# Side-chain changes in a minibinder against a HigA family antidote protein

The target was a bacterial addiction module antidote protein of the HigA family. Its site was largely helical, with a hydrophobic patch bordered by acidic side chains.

Target sequence: MNNPAHAGELVSEWLDGLKEEGQAITITELAERIQVTRPLLSRIINGKAPVTADVALRLHDALGISADLLMRVQSKYSLWMESQKQRPQIQPFFVNC

Starting minibinder, 63 residues: MSLLSLKVKLFIHKKMKHNPRNYNIVRFFAEELMGKPVNEPVTEELVDEFIAFTEGKIKEAEQ

Predicted structure:
Amino acid sequence: MNNPAHAGELVSEWLDGLKEEGQAITITELAERIQVTRPLLSRIINGKAPVTADVALRLHDALGISADLLMRVQSKYSLWMESQKQRPQIQPFFVNC
Amino acid sequence: MSLLSLKVKLFIHKKMKHNPRNYNIVRFFAEELMGKPVNEPVTEELVDEFIAFTEGKIKEAEQ
Repeated sequence: MNNPAHAGELVSEWLDGLKEEGQAITITELAERIQVTRPLLSRIINGKAPVTADVALRLHDALGISADLLMRVQSKYSLWMESQKQRPQIQPFFVNC
Repeated sequence: MSLLSLKVKLFIHKKMKHNPRNYNIVRFFAEELMGKPVNEPVTEELVDEFIAFTEGKIKEAEQ
């Protein structure tokens, strides 16, 4: 499995797609509209902060992007990143679950 | 689904077709659009099928 994309990349690609359709929105305008700081939004888009459920809903309201999709993409990324770390060995309760 | 959202998804599918890193995004868009899971590995051929499906939805919306 390849290194999955951060959900911020989906936000960036969605903005690029909107621009292609004549609906360009700057990071500053988006941050103001969704009522978050521009530094926070910039970190999210650059993959330095996660898309949370709160932010996903704000982005859905502002841009029409699926909040469920944002959360699924972010979850896959977070699980993959964590799986690449040194992990404790956990004894399963059941062999065939 | 709005026509604008469909056109944005089309743009994204075409842009991500040649970048396997982004195939989890492509898979999730396709699952959302089709309303069913996509369990096979995503390939450029499968992305072309997603593109064609999205183009069909755009044509329906424009009629």

All structures and binding outcomes were predicted in silico, not measured. In the starting complex, binder helix 1 lay along the target from Glu13 to Gln23, including Trp14, Gly17 and Leu18. The following binder loop met target Ala5 and Glu9, and helix 2 reached target Leu10, Ser66, Leu69, Arg72 and Val73. Each step changed the current lead, the best design up to that point, and was compared with it.

## Step 1: M16L, R21S and A30G

Binder Met16 lay against target Glu13, while binder Arg21 touched target Ala5 and formed a salt bridge with Glu9. Binder Ala30 had no stable contact. The variant was predicted to bind about as tightly as the starting design, which remained the current lead.

Leu16 and Ser21 only grazed the target, and binder Asn24 gained a hydrogen bond to the backbone of target Ala5. Gains and losses may have cancelled.

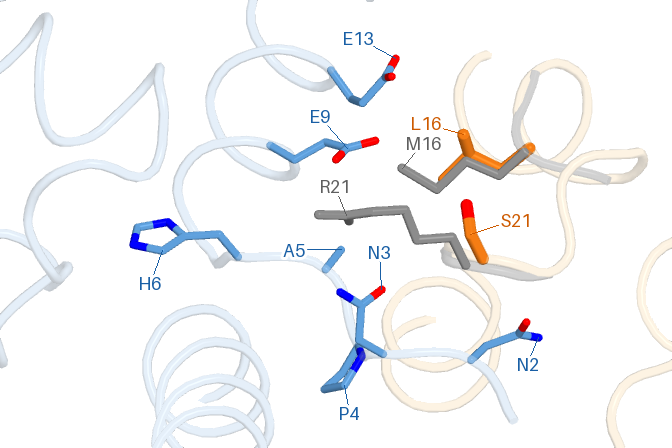
R21S and M16L near target Ala5, Glu9 and Glu13, with old side chains in gray, new ones in orange and target residues in blue. Dashes in these pictures mark polar contacts in a single prediction; the description keeps to bonds found in a majority of the models.

## Step 2: V8I, K15R and E32Y

Binder Val8 rested on target Trp14, Gly17 and Leu18, binder Lys15 paired with target Glu13 and Asp16, and binder Glu32 hydrogen-bonded to target Ser66. Changing all three impaired predicted binding, and the variant was dropped.

Ile8 kept the same partners, Arg15 kept both salt bridges but no longer packed against target Glu13, and Tyr32 touched target Ser66 without a hydrogen bond. Either loss could have mattered, despite a new contact between binder Phe28 and target Lys76.

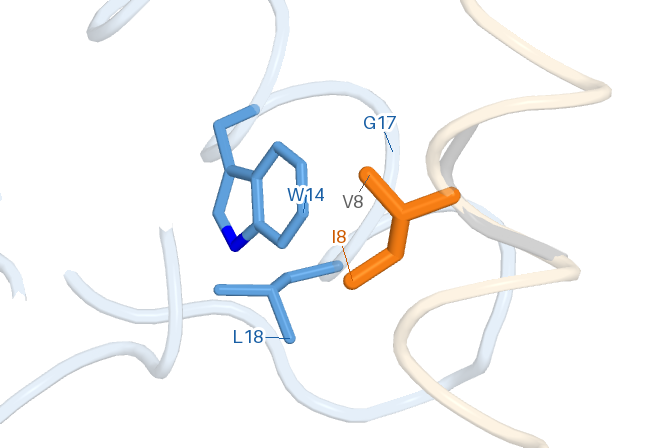
V8I beside target Trp14, Gly17 and Leu18.

## Step 3: K7H and K15I

Binder Lys7 lay against target Glu21, and binder Lys15 bridged target Glu13 and Asp16. With both changes in place, modelled binding was far weaker than for the current lead.

The variant could not be placed reliably on the target. Isoleucine cannot form salt bridges, which offered a plausible cause, although this step did not separate the two changes.

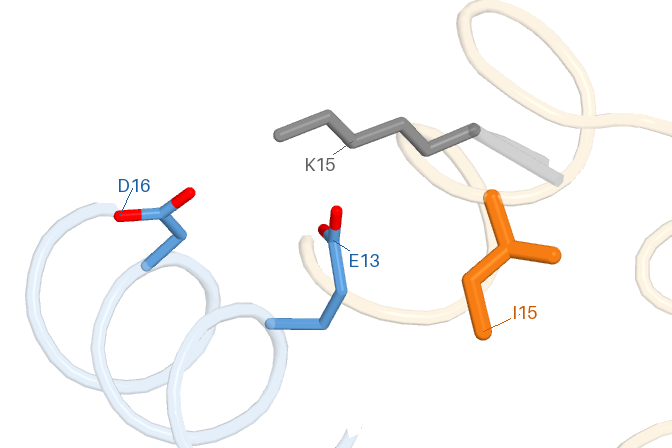
K15I, overlaid on the earlier design's pose, near target Glu13 and Asp16.

## Step 4: I12V

Binder Ile12 contacted target Glu13 and Trp14. When I12V was evaluated, the result was a looser predicted binder than the current lead.

Val12 still met target Glu13 but no longer reached Trp14. Valine is one carbon shorter, so the extra reach of isoleucine toward the indole ring probably mattered.

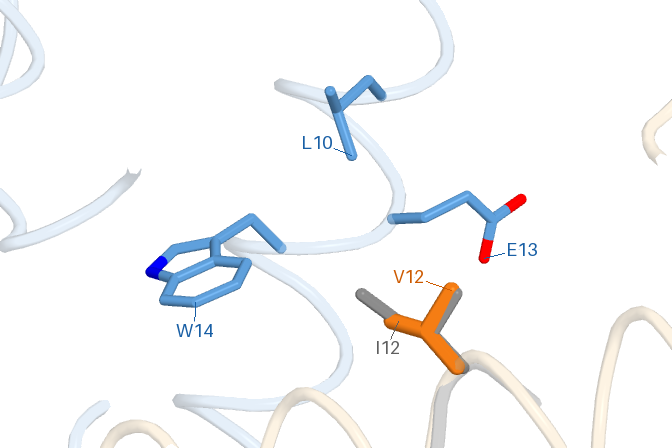
I12V beside target Leu10, Glu13 and Trp14.

## Step 5: V8T, I25V and F29Y

Binder Val8 touched target Trp14, Gly17 and Leu18; binder Ile25 touched target Ala5, Leu10 and Val73; and binder Phe29 touched target Leu10, Trp14 and Leu69. A large impairment of predicted binding followed their replacement.

Thr8 lost target Leu18, Val25 retained only target Val73, and Tyr29 kept its partners. Reduced packing and new hydroxyl groups on a nonpolar surface may both have contributed.

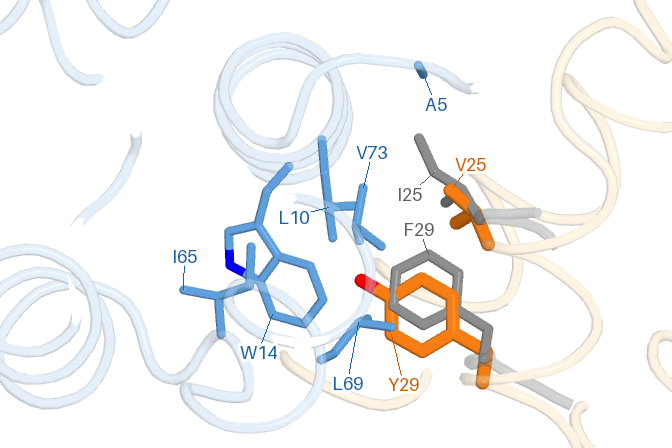
F29Y and I25V among target Ala5, Leu10, Trp14, Leu69 and Val73.

## Step 6: I25M

Binder Ile25 sat among target Ala5, Leu10 and Val73. With I25M in place, computed binding was about the same as for the current lead, and isoleucine was retained.

Met25 kept target Ala5 and Leu10 but lost Val73, and binder Asn22 lost its hydrogen bond to target Glu9. Neither lost contact appeared essential.

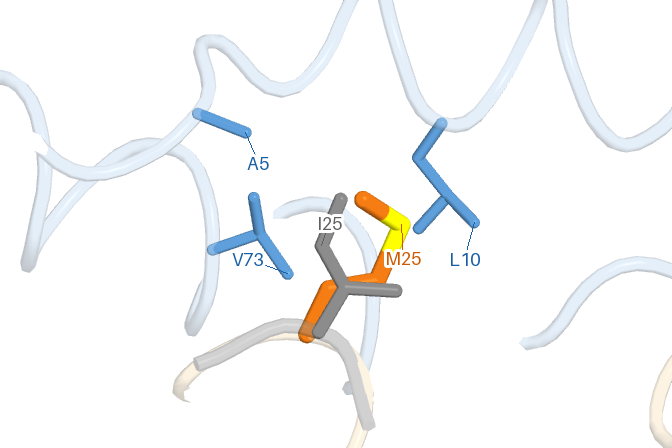
I25M near target Ala5, Leu10 and Val73.

## Step 7: K7W

Binder Lys7 rested against target Glu21. Evaluated alone, K7W gave a far looser predicted binder than the current lead.

No dependable arrangement of the complex emerged, so contacts could not explain the result. The bulky indole may have fitted poorly at this acidic edge.

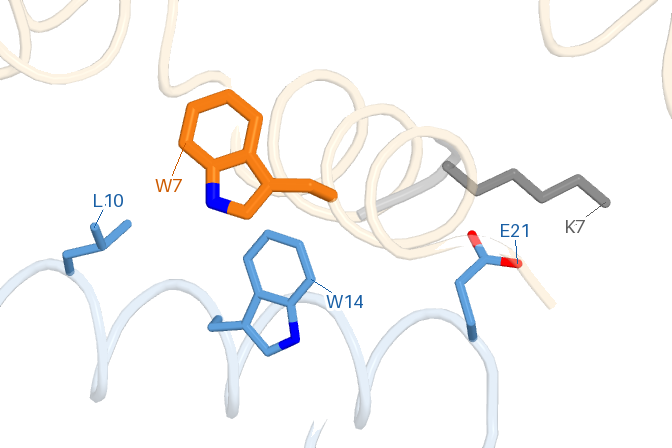
K7W, overlaid on the earlier design's pose, with target Leu10, Trp14 and Glu21.

## Step 8: M16L

Binder Met16, which touched target Glu13, was changed on its own. Predicted binding was enhanced, and the variant became the current lead.

Leu16 also touched target Glu13, so the contacts offered no clear explanation. Leucine favors helices and is less flexible than methionine, which may have steadied the end of helix 1. Its companion changes in step 1 had probably masked this benefit.

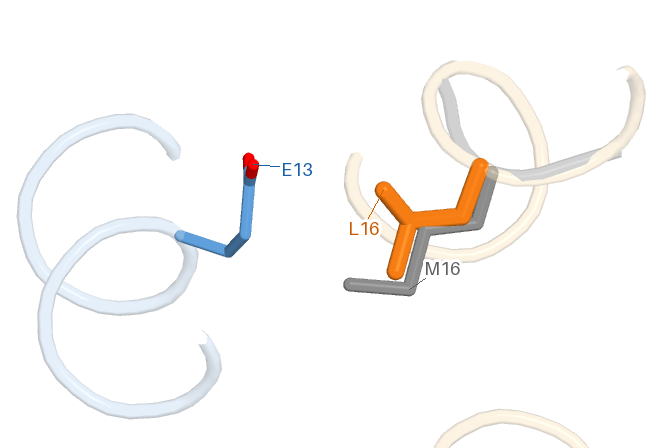
M16L beside target Glu13.

## Step 9: K9M, N22K and F28A

Binder Lys9 lay on target Trp14, binder Asn22 hydrogen-bonded to target Glu9, and binder Phe28 covered target Leu69, Arg72 and Val73. With the three changes in place, predicted binding was stronger than for the current lead, and all were carried forward.

Met9 stayed on target Trp14, Lys22 formed a salt bridge with target Glu13, and Ala28 touched target Leu10. Binder Ile25 traded target Ala5 for Glu9 and Glu13, binder Asn24 bonded to the backbone of target Asn3, and binder Arg21 lost its salt bridge. Removing the phenyl ring may have let helix 2 resettle while the new charge suited the acidic surface, but no single change could be credited.

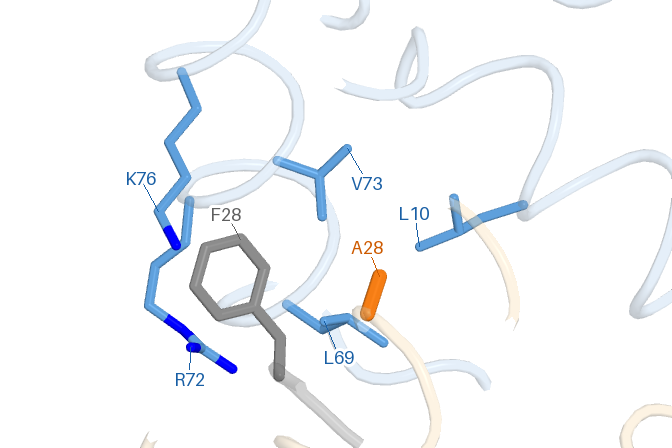
F28A among target Leu10, Leu69, Arg72 and Val73.

## Step 10: K7H

Binder Lys7 still contacted target Glu21. The K7H variant was predicted to be about as tight a binder as the current lead and was not adopted.

His7 preserved that contact, while binder Ala28 lost target Leu10. As histidine is mostly neutral, a positive charge seemed unnecessary here. This pointed to K15I as the likelier cause in step 3, although the background differed.

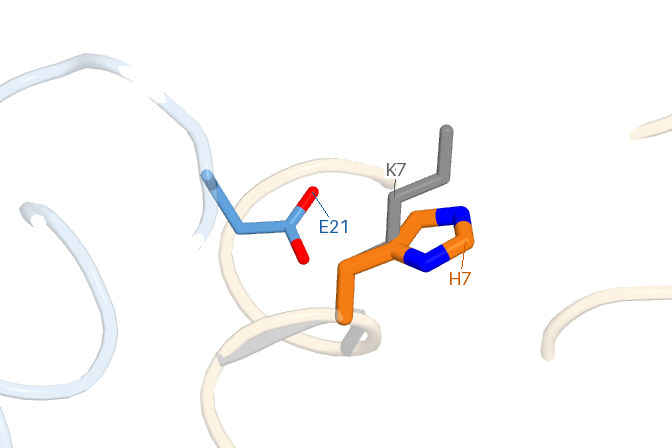
K7H beside target Glu21.

## Step 11: K7R, I12R and I25L

Binder Lys7 touched target Glu21, binder Ile12 touched target Glu13 and Trp14, and binder Ile25 touched target Glu9, Leu10 and Glu13. Changing them greatly impaired modelled binding.

Arg7 formed a salt bridge with target Glu21, and Leu25 met target Ala5, Glu9 and Leu10. Arg12 paired with target Glu13 and Glu20 but left Trp14. Binder Phe11 also lost target Asp16 and Gly17, and binder Lys15 lost its bridge to target Glu13. The new ion pairs apparently could not replace the disrupted packing, consistent with step 4.

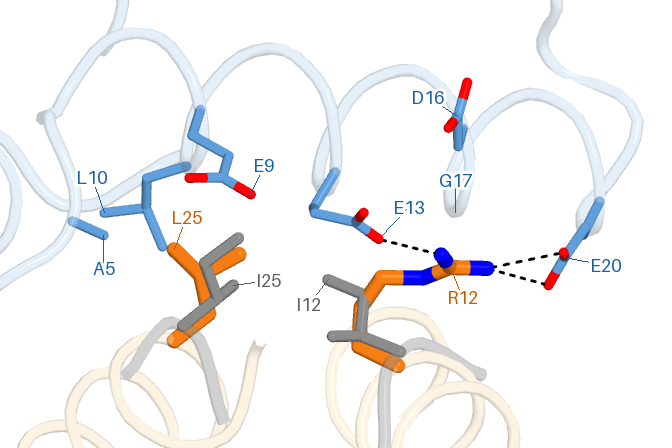
I25L and I12R near target Ala5, Glu9, Leu10, Glu13, Asp16 and Glu20.

## Step 12: E32P

Binder Glu32 hydrogen-bonded to target Ser66, touched Leu69 and paired with Arg72, but lay near the like charge of target Asp68. With E32P in place, expected binding was about the same, and the current lead stood.

Pro32 contacted only target Leu69. Relief of charge repulsion may have offset the lost polar interactions.

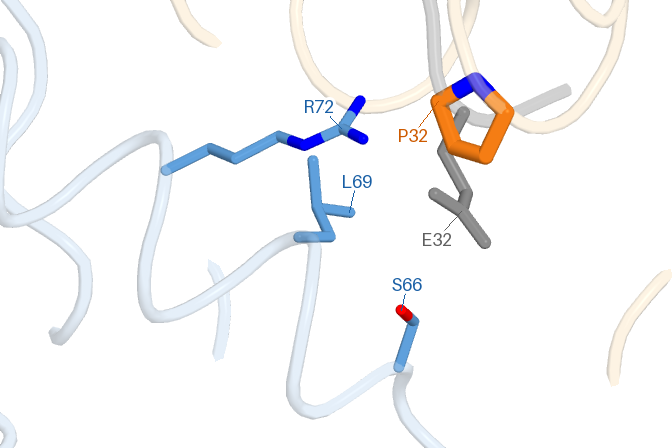
E32P near target Ser66, Leu69 and Arg72.

## Step 13: V8F

Binder Val8 fitted against target Trp14, Gly17 and Leu18. V8F produced a far looser predicted binder than the current lead.

Phe8 lost target Leu18, binder Leu4 lost target Leu18 and Glu21, and binder Ser5 lost target Trp14. The ring was probably too large for the shallow hollow over the glycine and lifted the start of helix 1 away.

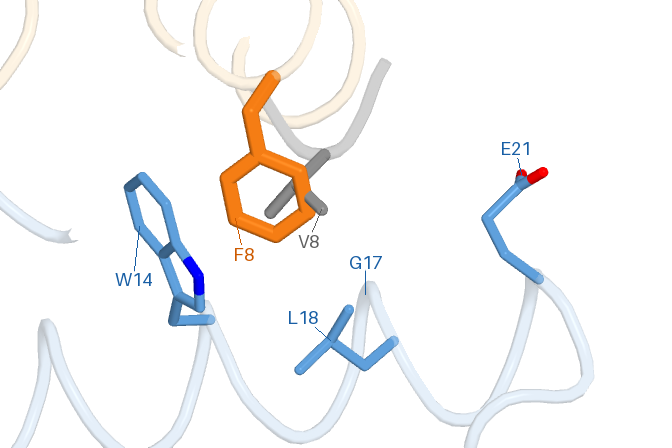
V8F beside target Trp14, Gly17, Leu18 and Glu21.

## Step 14: I12W, N24S and A28M

Binder Ile12 met target Glu13 and Trp14, binder Asn24 bonded to the backbone of target Asn3 and touched Pro4 and Ala5, and binder Ala28 met target Leu10. What followed these changes was a large loss of predicted binding.

Trp12 lost target Trp14, Ser24 merely brushed target Ala5, and Met28 reached target Leu69, Val73 and Lys76. The effects were not separable, but all three replacements of binder Ile12 had forfeited the tryptophan contact, making it a likely contributor.

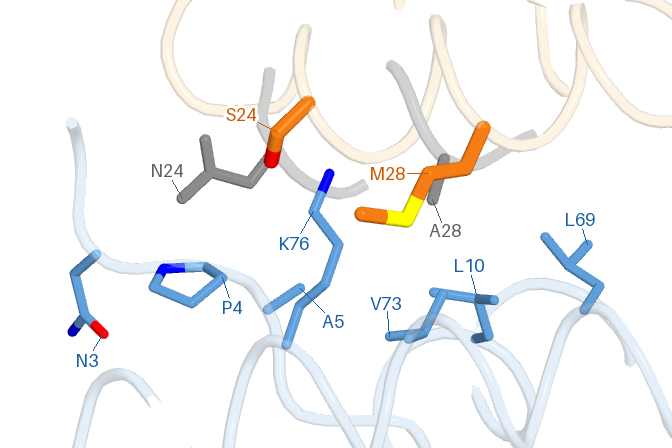
A28M and N24S near target Asn3, Pro4, Ala5, Leu69, Val73 and Lys76.

## Step 15: M9L and F29M

Binder Met9 lay on target Trp14, and binder Phe29 contacted target Leu10, Trp14, Ile65 and Leu69. With both changes in place, computed binding was stronger, and this variant became the current lead.

Leu9 kept target Trp14, whereas Met29 touched only target Leu69. Binder Arg21 and Lys22 each gained a salt bridge to target Glu9, though binder Leu16 and Ile25 lost target Glu13 and binder Asn24 lost its bond to target Asn3. A shift in seating may have improved charge pairing, but neither change was tested alone.

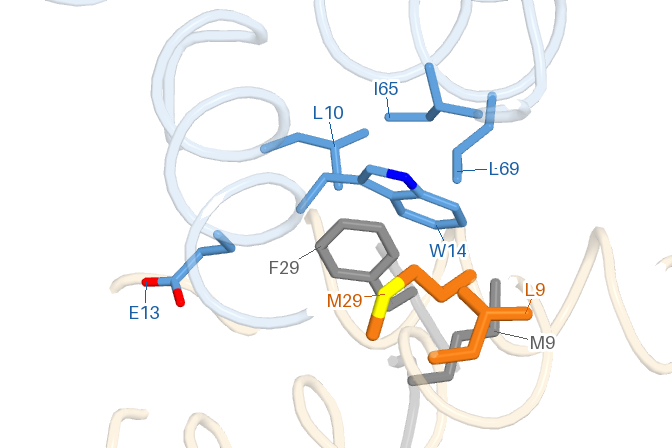
F29M and M9L among target Leu10, Trp14, Ile65 and Leu69.

## Step 16: N24W

Binder Asn24 touched target Pro4 and Ala5 and hydrogen-bonded to the latter's backbone. N24W gave a looser predicted binder than the current lead.

Trp24 contacted target Pro4 and Lys76 and lacked the hydrogen bond. A compact amide probably suited this exposed backbone better than a large ring.

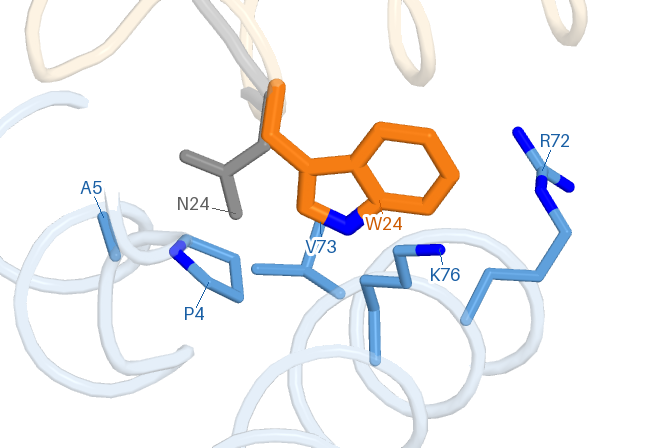
N24W near target Pro4, Ala5 and Lys76.

## Step 17: L9I and K15R

Binder Leu9 rested on target Trp14, and binder Lys15 paired with target Glu13 and Asp16. Changing both had no net effect on predicted binding, and neither change was kept.

Ile9 maintained the tryptophan contact. Arg15 retained both salt bridges while its packing moved from target Glu13 to Asp16, so the chemistry that mattered was apparently preserved.

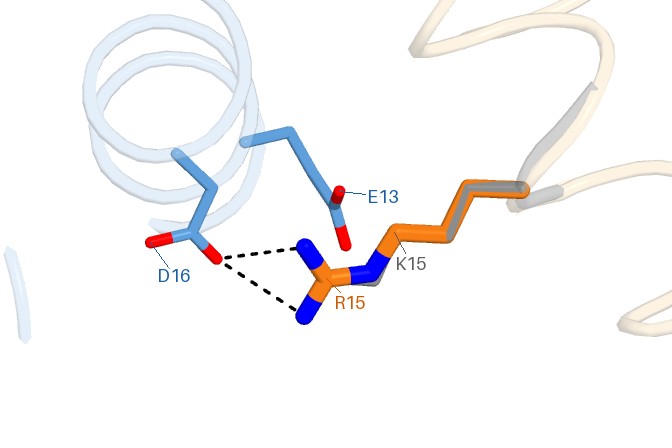
K15R beside target Glu13 and Asp16.

## Step 18: S5T and M29I

Binder Ser5 touched target Trp14, and binder Met29 touched target Leu69. With these changes in place, modelled binding roughly matched that of the current lead, which was retained.

Both new residues kept the same partners, and binder Leu16 regained target Glu13. Side chains of similar size and polarity seemed to be tolerated.

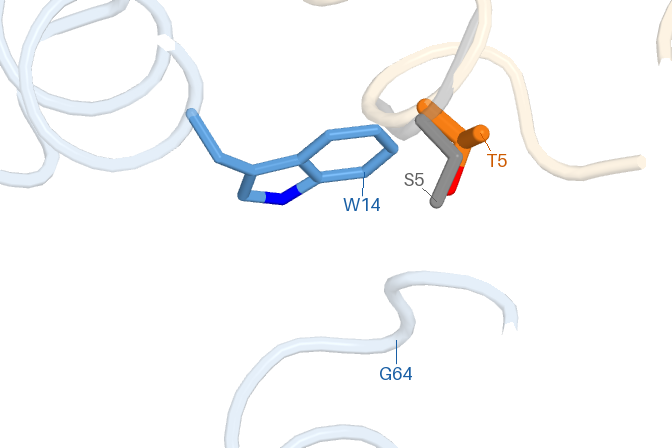
S5T near target Trp14 and Gly64.

## Step 19: V8L

Binder Val8 contacted target Trp14, Gly17 and Leu18. The V8L variant was predicted to bind about as tightly as the current lead and was not adopted.

Leu8 kept those partners, and binder Lys22 gained a contact with target Ala5. Unlike the rigid phenyl ring, leucine could apparently adapt to the hollow.

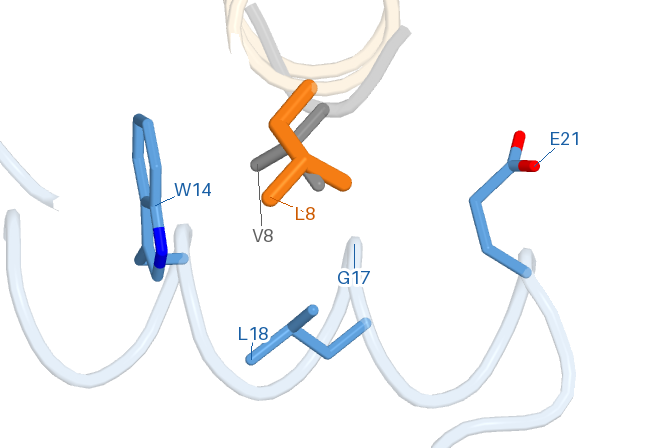
V8L beside target Trp14, Gly17, Leu18 and Glu21.

## Final design: K9L, M16L, N22K, F28A and F29M

The best design overall came from step 15 and included the changes accumulated through steps 8 and 9. It was predicted to bind far more strongly than the start, with a confidently modelled interface.

Final sequence: MSLLSLKVLLFIHKKLKHNPRKYNIVRAMAEELMGKPVNEPVTEELVDEFIAFTEGKIKEAEQ

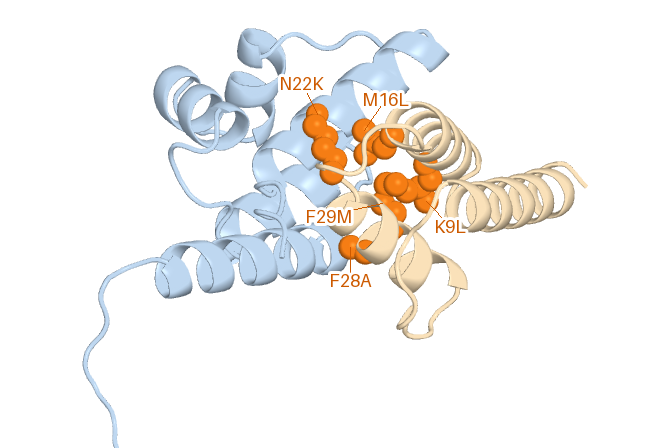
The whole final complex, with the target in pale blue, the binder in pale orange and side chains that differ from the start as orange spheres.

## What the predictions favored

The predictions favored closely fitted aliphatic side chains around target Trp14. Binder position 8 took valine or leucine to span target Trp14, Gly17 and Leu18, position 12 did best with isoleucine, and position 9 accepted leucine or isoleucine. Binder Leu4 and Phe11 extended this surface but were never varied.

Along the acidic border, the favored designs had lysine or arginine at binder position 15, facing target Glu13 and Asp16, and basic residues at 21 and 22, facing target Glu9 and Glu13. Leucine was preferred to methionine at binder position 16. In helix 2, the best combination had Asn24 bonded to the target backbone, a medium-sized hydrophobic residue at 25, alanine at 28 and methionine or isoleucine at 29, although the last two positions were changed only alongside others. Binder position 32 could give up its polar contacts.

The predictions argued against large aromatic residues at binder positions 7, 8 and 24, and against shortening Ile12. Less directly, combined changes cautioned against a charged or bulky residue at 12, loss of the charge at 15, and hydroxyl groups facing the hydrophobic patch.